The target was the Factor H binding protein C-terminal domain-containing protein from Cupriavidus.

Target sequence: MNKTLLIASLALALAACGGGGGDDDGPAPQPATSPAEGLYTGKTSANQDIAGLVLDDGTYYMIYTSLAPVSLGVVQGKLNAANGSFMSNDGKDFSVSSRGIFDVAVNGTYATKGNLNGTVRYPATGQTATFTSTYDKNYELTPSLATLAGTYTGTSVIPEGGESATITVAASGTISGAGASGCRIEGVAKPRARGNAYDITVTFGPSPCARPGQKMSGVAYYSAEDRGLIAAGTTSDRSAGVLFVGTR

Starting minibinder sequence: MAKDLGNMKKFVSELTDPDDAKHHIDLLELFLENPGVMTKKQIKIAKITLKELKKKYKKLKKEQQ

Folding the sequences together gives this model.
């Protein structure tokens, strides 16, 4: 039984890890990691299922989906979190189902390794949606190319439309893919230093690709339970998004 | 299942643009090409939704003439 569009959510008790604090004379401090870092699953007020990934630098990708009614897209931006609250004023909803890219403002509350709950506001229309989500401990697993490597069959979507696609990740991290149209992609996956996710870059090949030569960057998450891969990315100017969902 | 079907029927009834109906048909057909990414329940819902969308699409295209 495959649930590759959504990550099953499970509330688990977490042991707290104590950390010593203190100032020292060392090198310039590293940028602080986001206290909302994690993988989250939940629901929106429109009964859509969500899977969200908040990276250690605050960059986030929240995929939403429903089949009744049909909805699909990814909200992407940078989340600023502190003192149990968060906001993102640079969010974009790359909507496949509504065929558009919409500016959004996201705000809400979090508990580190706990809940991530909030409101997505669409300034152009004044519409809002809410979501609730729970931290998934699978974020804490160590990513590796040996785990990611394989051949995935699934669906690829870009603004011009979608197609069935096969994506192969080599043990080296090299990505190769082909869509039913004959469009080919190539790229690279690298395990992130923090969290169970992979940085990806891909480049679309020539015709018949709808976006020949286009480069996209983003993240992927592999679910061992589902044998599934979810990847989302954007162009550097965020004028387009891409989503892939597949299984091996 | 009954709640999902009710929500789907409301959504379909509210469509007014045949291009929107066609787009949703294309999305569902696309995901049904790779059913392994869906649960059995999701596949069942998707097929029912697709049937209702195709009926609506035909109706909207006829009203456009």
């Amino acid at each position: 039984m495959n649930k590759t569009l959504l990550i099953a959510s499970l509330a688990l008790a977490l042991a707290a890890c104590g950390g010593g604090g203190g100032d020292d004379d060392g090198p310039a401090p590293q940028p602080a990691t986001s206290p909302a870092e994690g993988l989250y699953t939940g629901k929106t007020s429109a009964n859509q299922d969500i899977a969200g990934l908040v990276l250690d630098d605050g960059t986030y990708y929240m995929i939403y989906t429903s089949l009744a009614p049909v909805s699909l897209g990814v909200v992407q931006g940078k989340l600023n979190a502190a003192n149990g609250s968060f906001m993102s004023n640079d969010g974009k909803d790359f909507s496949v189902s509504s065929r558009g890219i919409f500016d959004v403002a996201v705000n809400g509350t979090y508990a580190t390794k706990g809940n991530l709950n909030g409101t997505v506001r669409y300034p152009a229309t004044g519409q809002t949606a809410t979501f609730t989500s729970t931290y998934d401990k699978n974020y804490e697993l160590t990513p590796s190319l040996a785990t990611l490597a394989g051949t995935y069959t699934g669906t690829s979507v870009i603004p011009e439309g979608g197609e069935s696609a096969t994506i192969t990740v080599a043990a080296s991290g090299t990505i190769s893919g082909a869509g039913a149209s004959g469009c080919r992609i190539e790229g690279v996956a690298k395990p992130r230093a923090r969290g169970n996710a992979y940085d990806i870059t891909v480049t679309f090949g020539p015709s018949p690709c709808a976006r020949p030569g286009q480069k996209m960057s983003g993240v992927a998450y592999y679910s061992a339970e589902d044998r599934g891969l979810i990847a989302a990315g954007t162009t550097s100017d965020r004028s387009a998004g891409v989503l892939f969902v597949g299984t091996r | 299942m009954a709640k999902d079907l009710g929500n789907m029927k409301k959504f379909v009834s509210e469509l007014t643009d045949p291009d929107d109906a066609k787009h949703h048909i294309d999305l569902l057909e696309l995901f049904l090409e790779n059913p392994g990414v869906m649960t059995k329940k999701q596949i069942k819902i998707a097929k029912i939704t697709l049937k209702e969308l195709k009926k609506k699409y035909k109706k909207l295209k006829k009203e456009q003439q």

All structures and effects on binding described here came from computation rather than experiment.

## Variant 1: L28K

L28K, in helix 2, left the binder about as likely to bind as the starting design, by the model. Lysine lay against the target's Val70 as leucine had, probably using its hydrocarbon stem. The pose shifted, and the binder's Leu27 and Asn34 lost contacts with target Val70 and Thr155, respectively. The starting design remained the template.

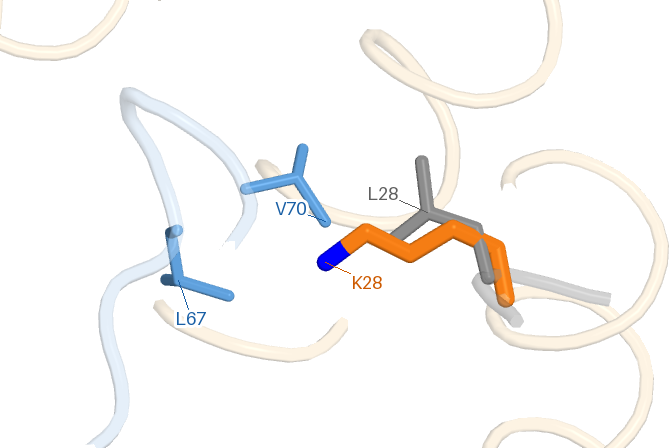
L28K beside target Leu67 and Val70, with the old side chain gray, the new one orange and target residues blue. Dashes in these pictures mark polar contacts in a single prediction; the text follows the consensus of the predictions, so the two can differ.

## Variant 2: F11W

With F11W in helix 1, the model judged binding more likely. Phenylalanine had touched only Pro69 of a target loop, whereas tryptophan reached both Pro69 and Val70. The larger ring probably covered more of this nonpolar surface. This variant became the template.

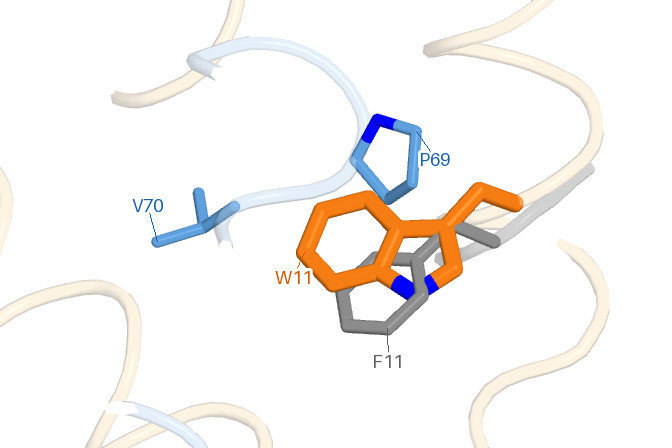
F11W with target Pro69 and Val70.

## Variant 3: L28H/E33V

The helix 2 pair L28H/E33V lowered the predicted likelihood of binding and was dropped. His28 kept leucine's contact with target Val70, hydrogen-bonded to its backbone and reached Pro69. Val33, however, could not replace glutamate's hydrogen bond to target Ser164, and the binder's Met8 and Leu27 parted from target Ala68 and Ser97. Either change could have been responsible.

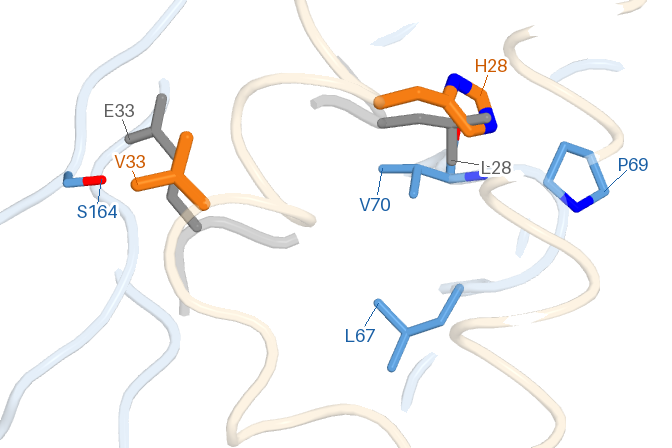
L28H/E33V with target Leu67, Pro69, Val70 and Ser164.

## Variant 4: H23Y/N34L

H23Y/N34L was less likely to bind than the template, by the model. In helix 2, His23 had hydrogen-bonded to the target backbone at Val96 and Ser97; tyrosine kept only the first bond. In the following loop, Leu34 still touched target Gly154 but lacked asparagine's bonds to that residue's backbone and to Ser164. These polar losses plausibly outweighed gains elsewhere, and neither change was kept.

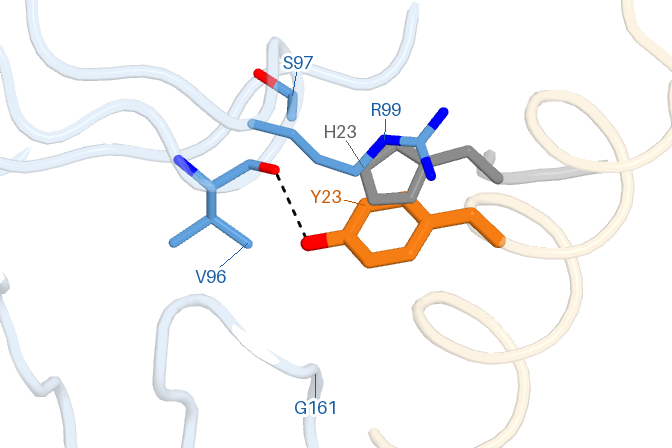
H23Y with target Val96, Ser97, Arg99 and Gly161.

## Variant 5: H24F

H24F, in helix 2, made binding more likely in the model. Histidine had rested on target Val70, and phenylalanine extended that contact to Ser97. A less polar ring probably made a better neighbour for valine. The change joined F11W in the template.

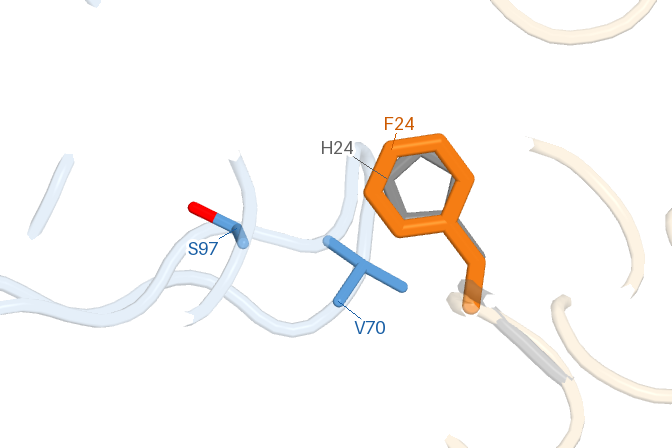
H24F with target Val70 and Ser97.

## Variant 6: L53F

The model rated L53F, in helix 3, less likely to bind, so the template stood. Both side chains only grazed target Val70. Elsewhere, the binder's Trp11 lost Val70, while its Met8 gained target Pro69. The bulkier ring may have disturbed nearby packing, since its own contacts did not explain the result.

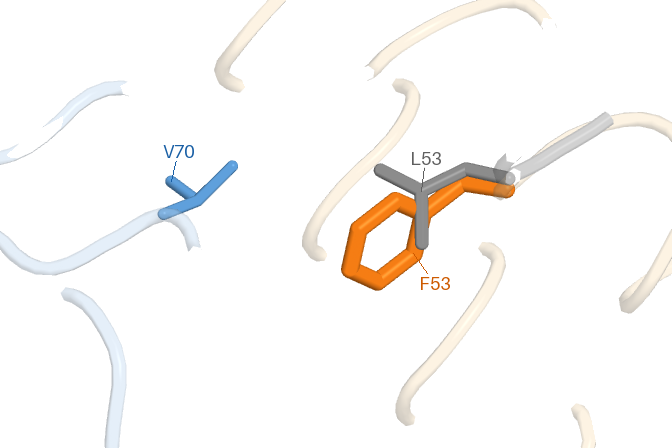
L53F with target Val70.

## Variant 7: M8K/E33D

M8K/E33D made little difference to the predicted chance of binding and was not adopted. In helix 1, methionine's packing against target Ala68 dwindled to a glancing touch with lysine. The shorter Asp33 lost the hydrogen bond to target Ser164. New contacts from the binder's Met1 to target Thr44, Gln48 and Met62 may have compensated.

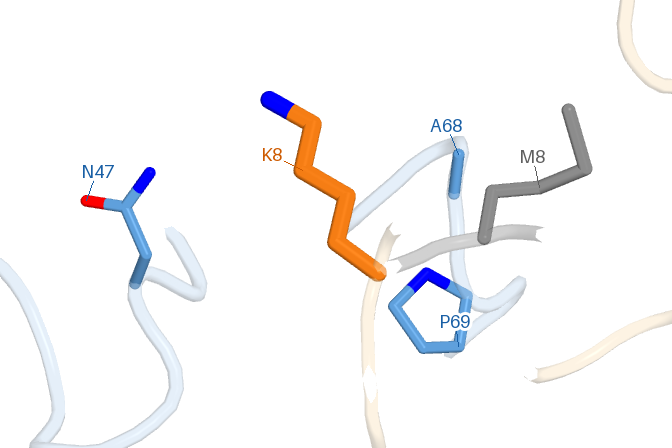
M8K with target Asn47, Ala68 and Pro69.

## Variant 8: D4Y/G36S

Two loop changes, D4Y/G36S, left modelled binding about as likely as before. Tyr4 exchanged aspartate's hydrogen bond to target Asn47 for packing against Ala68. Ser36 hydrogen-bonded to target Thr247, which glycine had only brushed, while the binder's Thr49 lost its bond to the backbone of target Leu67. Gains and losses apparently balanced, and the template was retained.

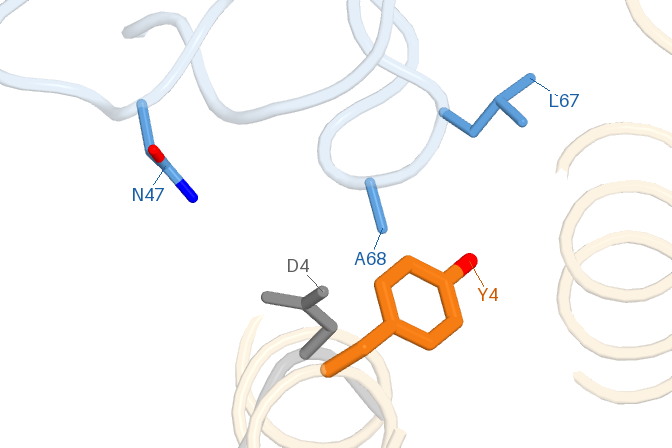
D4Y with target Asn47, Leu67 and Ala68.

## Variant 9: V37G

V37G, in the loop before helix 3, was about equally likely to bind, by the model, and was set aside. Valine had lain against Val245 and Gly246 of a target strand; glycine merely skimmed Thr247. A new contact between binder Met38 and target Leu67 may have offset the loss.

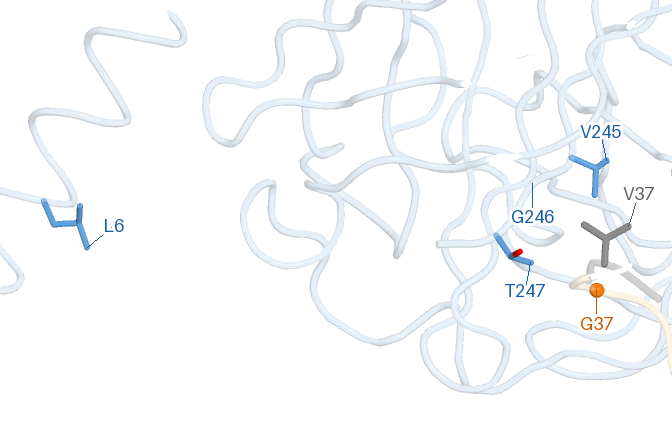
V37G with target Leu6, Val245, Gly246 and Thr247.

## Variant 10: F24Y/E33N

After F24Y/E33N, the computed likelihood of binding held steady, as did the template. Tyr24 met target Val70 and Ser97 just as phenylalanine had, suggesting that either ring served. Asn33 had no lasting target contact, another hint that glutamate's bond to target Ser164 was dispensable.

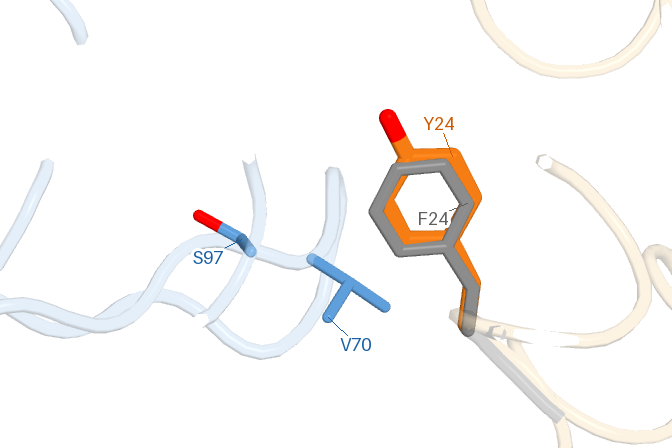
F24Y with target Val70 and Ser97.

## Variant 11: V37W

The model found V37W roughly as likely to bind as the template. Tryptophan kept valine's contact with target Val245 but not Gly246, and the binder's Phe31 and Met38 gained target Leu67. The added bulk brought no evident benefit and was not carried forward.

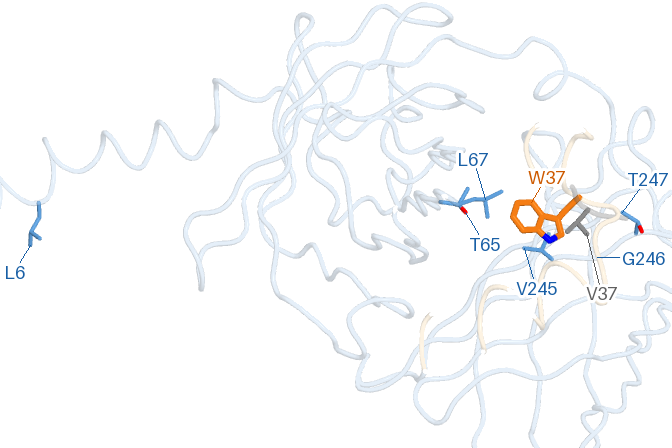
V37W with target Leu6, Thr65, Leu67, Val245, Gly246 and Thr247.

## Variant 12: D20L

D20L, in helix 2, left the predicted chance of binding essentially unchanged. Aspartate had formed a salt bridge with target Arg99, whereas leucine scarcely reached Arg99 or Ser97. The bridge may have contributed little, as often happens when water competes for both charges. The template kept Asp20.

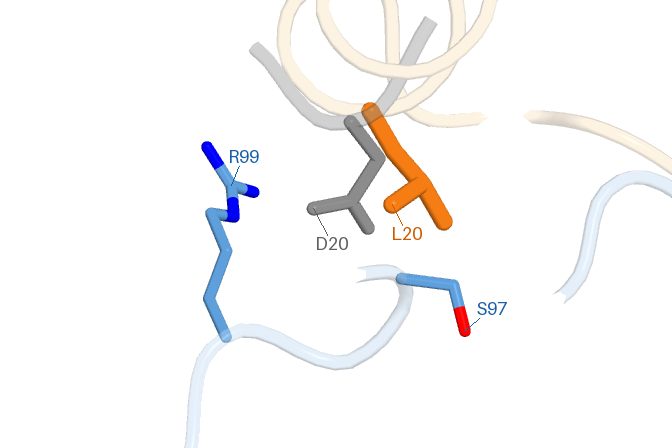
D20L with target Ser97 and Arg99.

## Variant 13: A2I/L5G

A2I/L5G, in the N-terminal loop, was more likely to bind by the model and became the template. Neither original residue had touched the target consistently. Ile2 now nestled against target Thr44, Tyr64, Val120 and Ala129, and its backbone hydrogen-bonded to Tyr122. Gly5 only brushed target Pro69.

The backbone of binder Met1 also gained bonds to target Tyr64, Ser95 and Ser98, while binder Asp4 released target Asn47. Isoleucine may have supplied a nonpolar anchor and glycine the flexibility to seat it, but neither was tested alone.

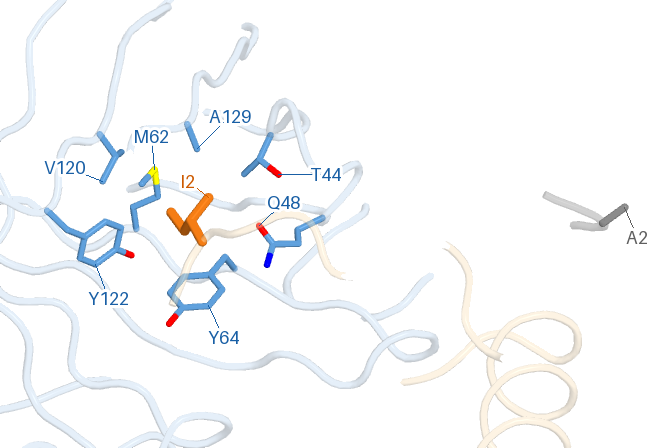
A2I, with the old binder laid onto the new pose, among target Thr44, Gln48, Met62, Tyr64, Val120, Tyr122 and Ala129.

## Variant 14: L30F/K40L

L30F/K40L made binding far less likely in the model and was discarded. In helix 2, Phe30 retained leucine's contacts with target Thr155, Gly162 and Glu163. Position 40, in helix 3, had no stable target contact before or after. The binder's Phe31 lost target Thr155, and its Glu33 lost target Ser164, although other contacts formed. Crowding by the ring or loss of lysine's charge may have mattered; the contacts did not explain so large a drop.

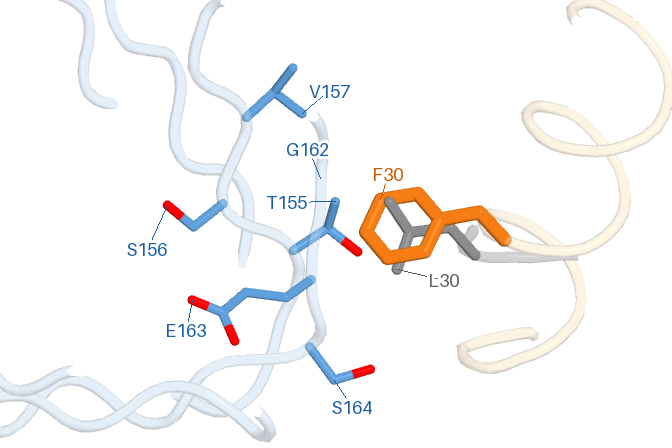
L30F with target Thr155, Ser156, Val157, Gly162, Glu163 and Ser164.

## Variant 15: V37H

With V37H, predicted binding was about as likely as with the template, which stayed in place. Histidine touched target Leu6 and Val245 where valine had touched Val245 and Gly246. Together with glycine and tryptophan, it suggested a tolerant loop position.

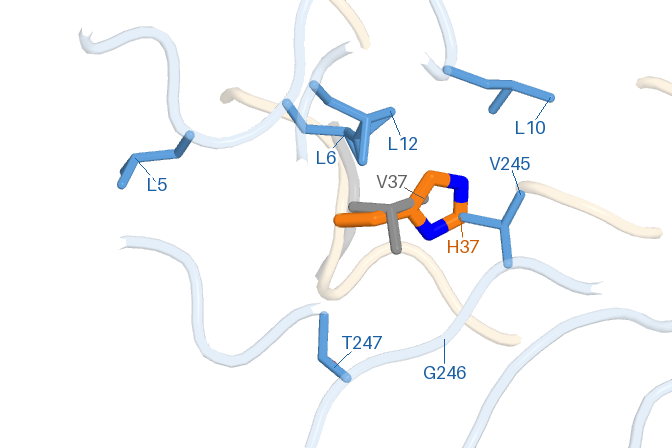
V37H with target Leu5, Leu6, Leu10, Leu12, Val245, Gly246 and Thr247.

## The final design and the target's preferences

The best design was variant 13, carrying A2I/L5G/F11W/H24F. By the model, it was far more likely to bind than the starting design, and its interface was predicted with confidence.

Final sequence: MIKDGGNMKKWVSELTDPDDAKHFIDLLELFLENPGVMTKKQIKIAKITLKELKKKYKKLKKEQQ

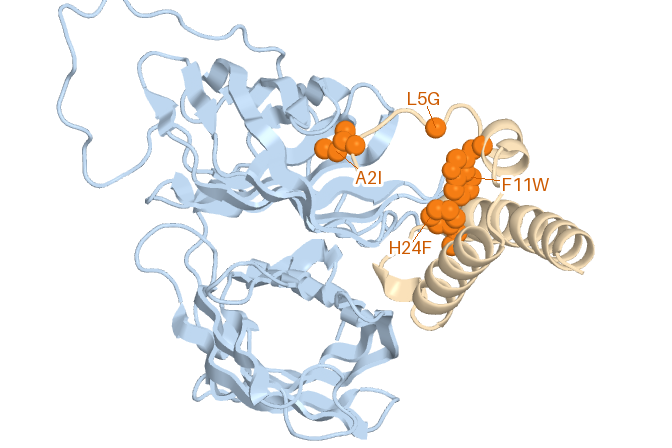
The final complex, with the target pale blue, the binder pale orange and side chains that differ from the start as orange spheres.

The predictions favored aromatic packing around the target's Pro69 and Val70, with tryptophan at binder position 11 and phenylalanine, or apparently tyrosine, at 24. They also favored isoleucine at 2 together with glycine at 5, with the N-terminus resting against the target's strands. In the final model, binder Leu30 and Phe31 covered target Thr155, and helix 3 lay against target Leu67.

Binder position 37 accepted very different side chains, and the polar contacts of Asp20 and Glu33 appeared optional. The predictions argued for keeping the hydrogen-bonding His23 and Asn34 and the leucines at 30 and 53, although only the last was tested alone. The changes to avoid were L53F, L28H/E33V, H23Y/N34L and, above all, L30F/K40L.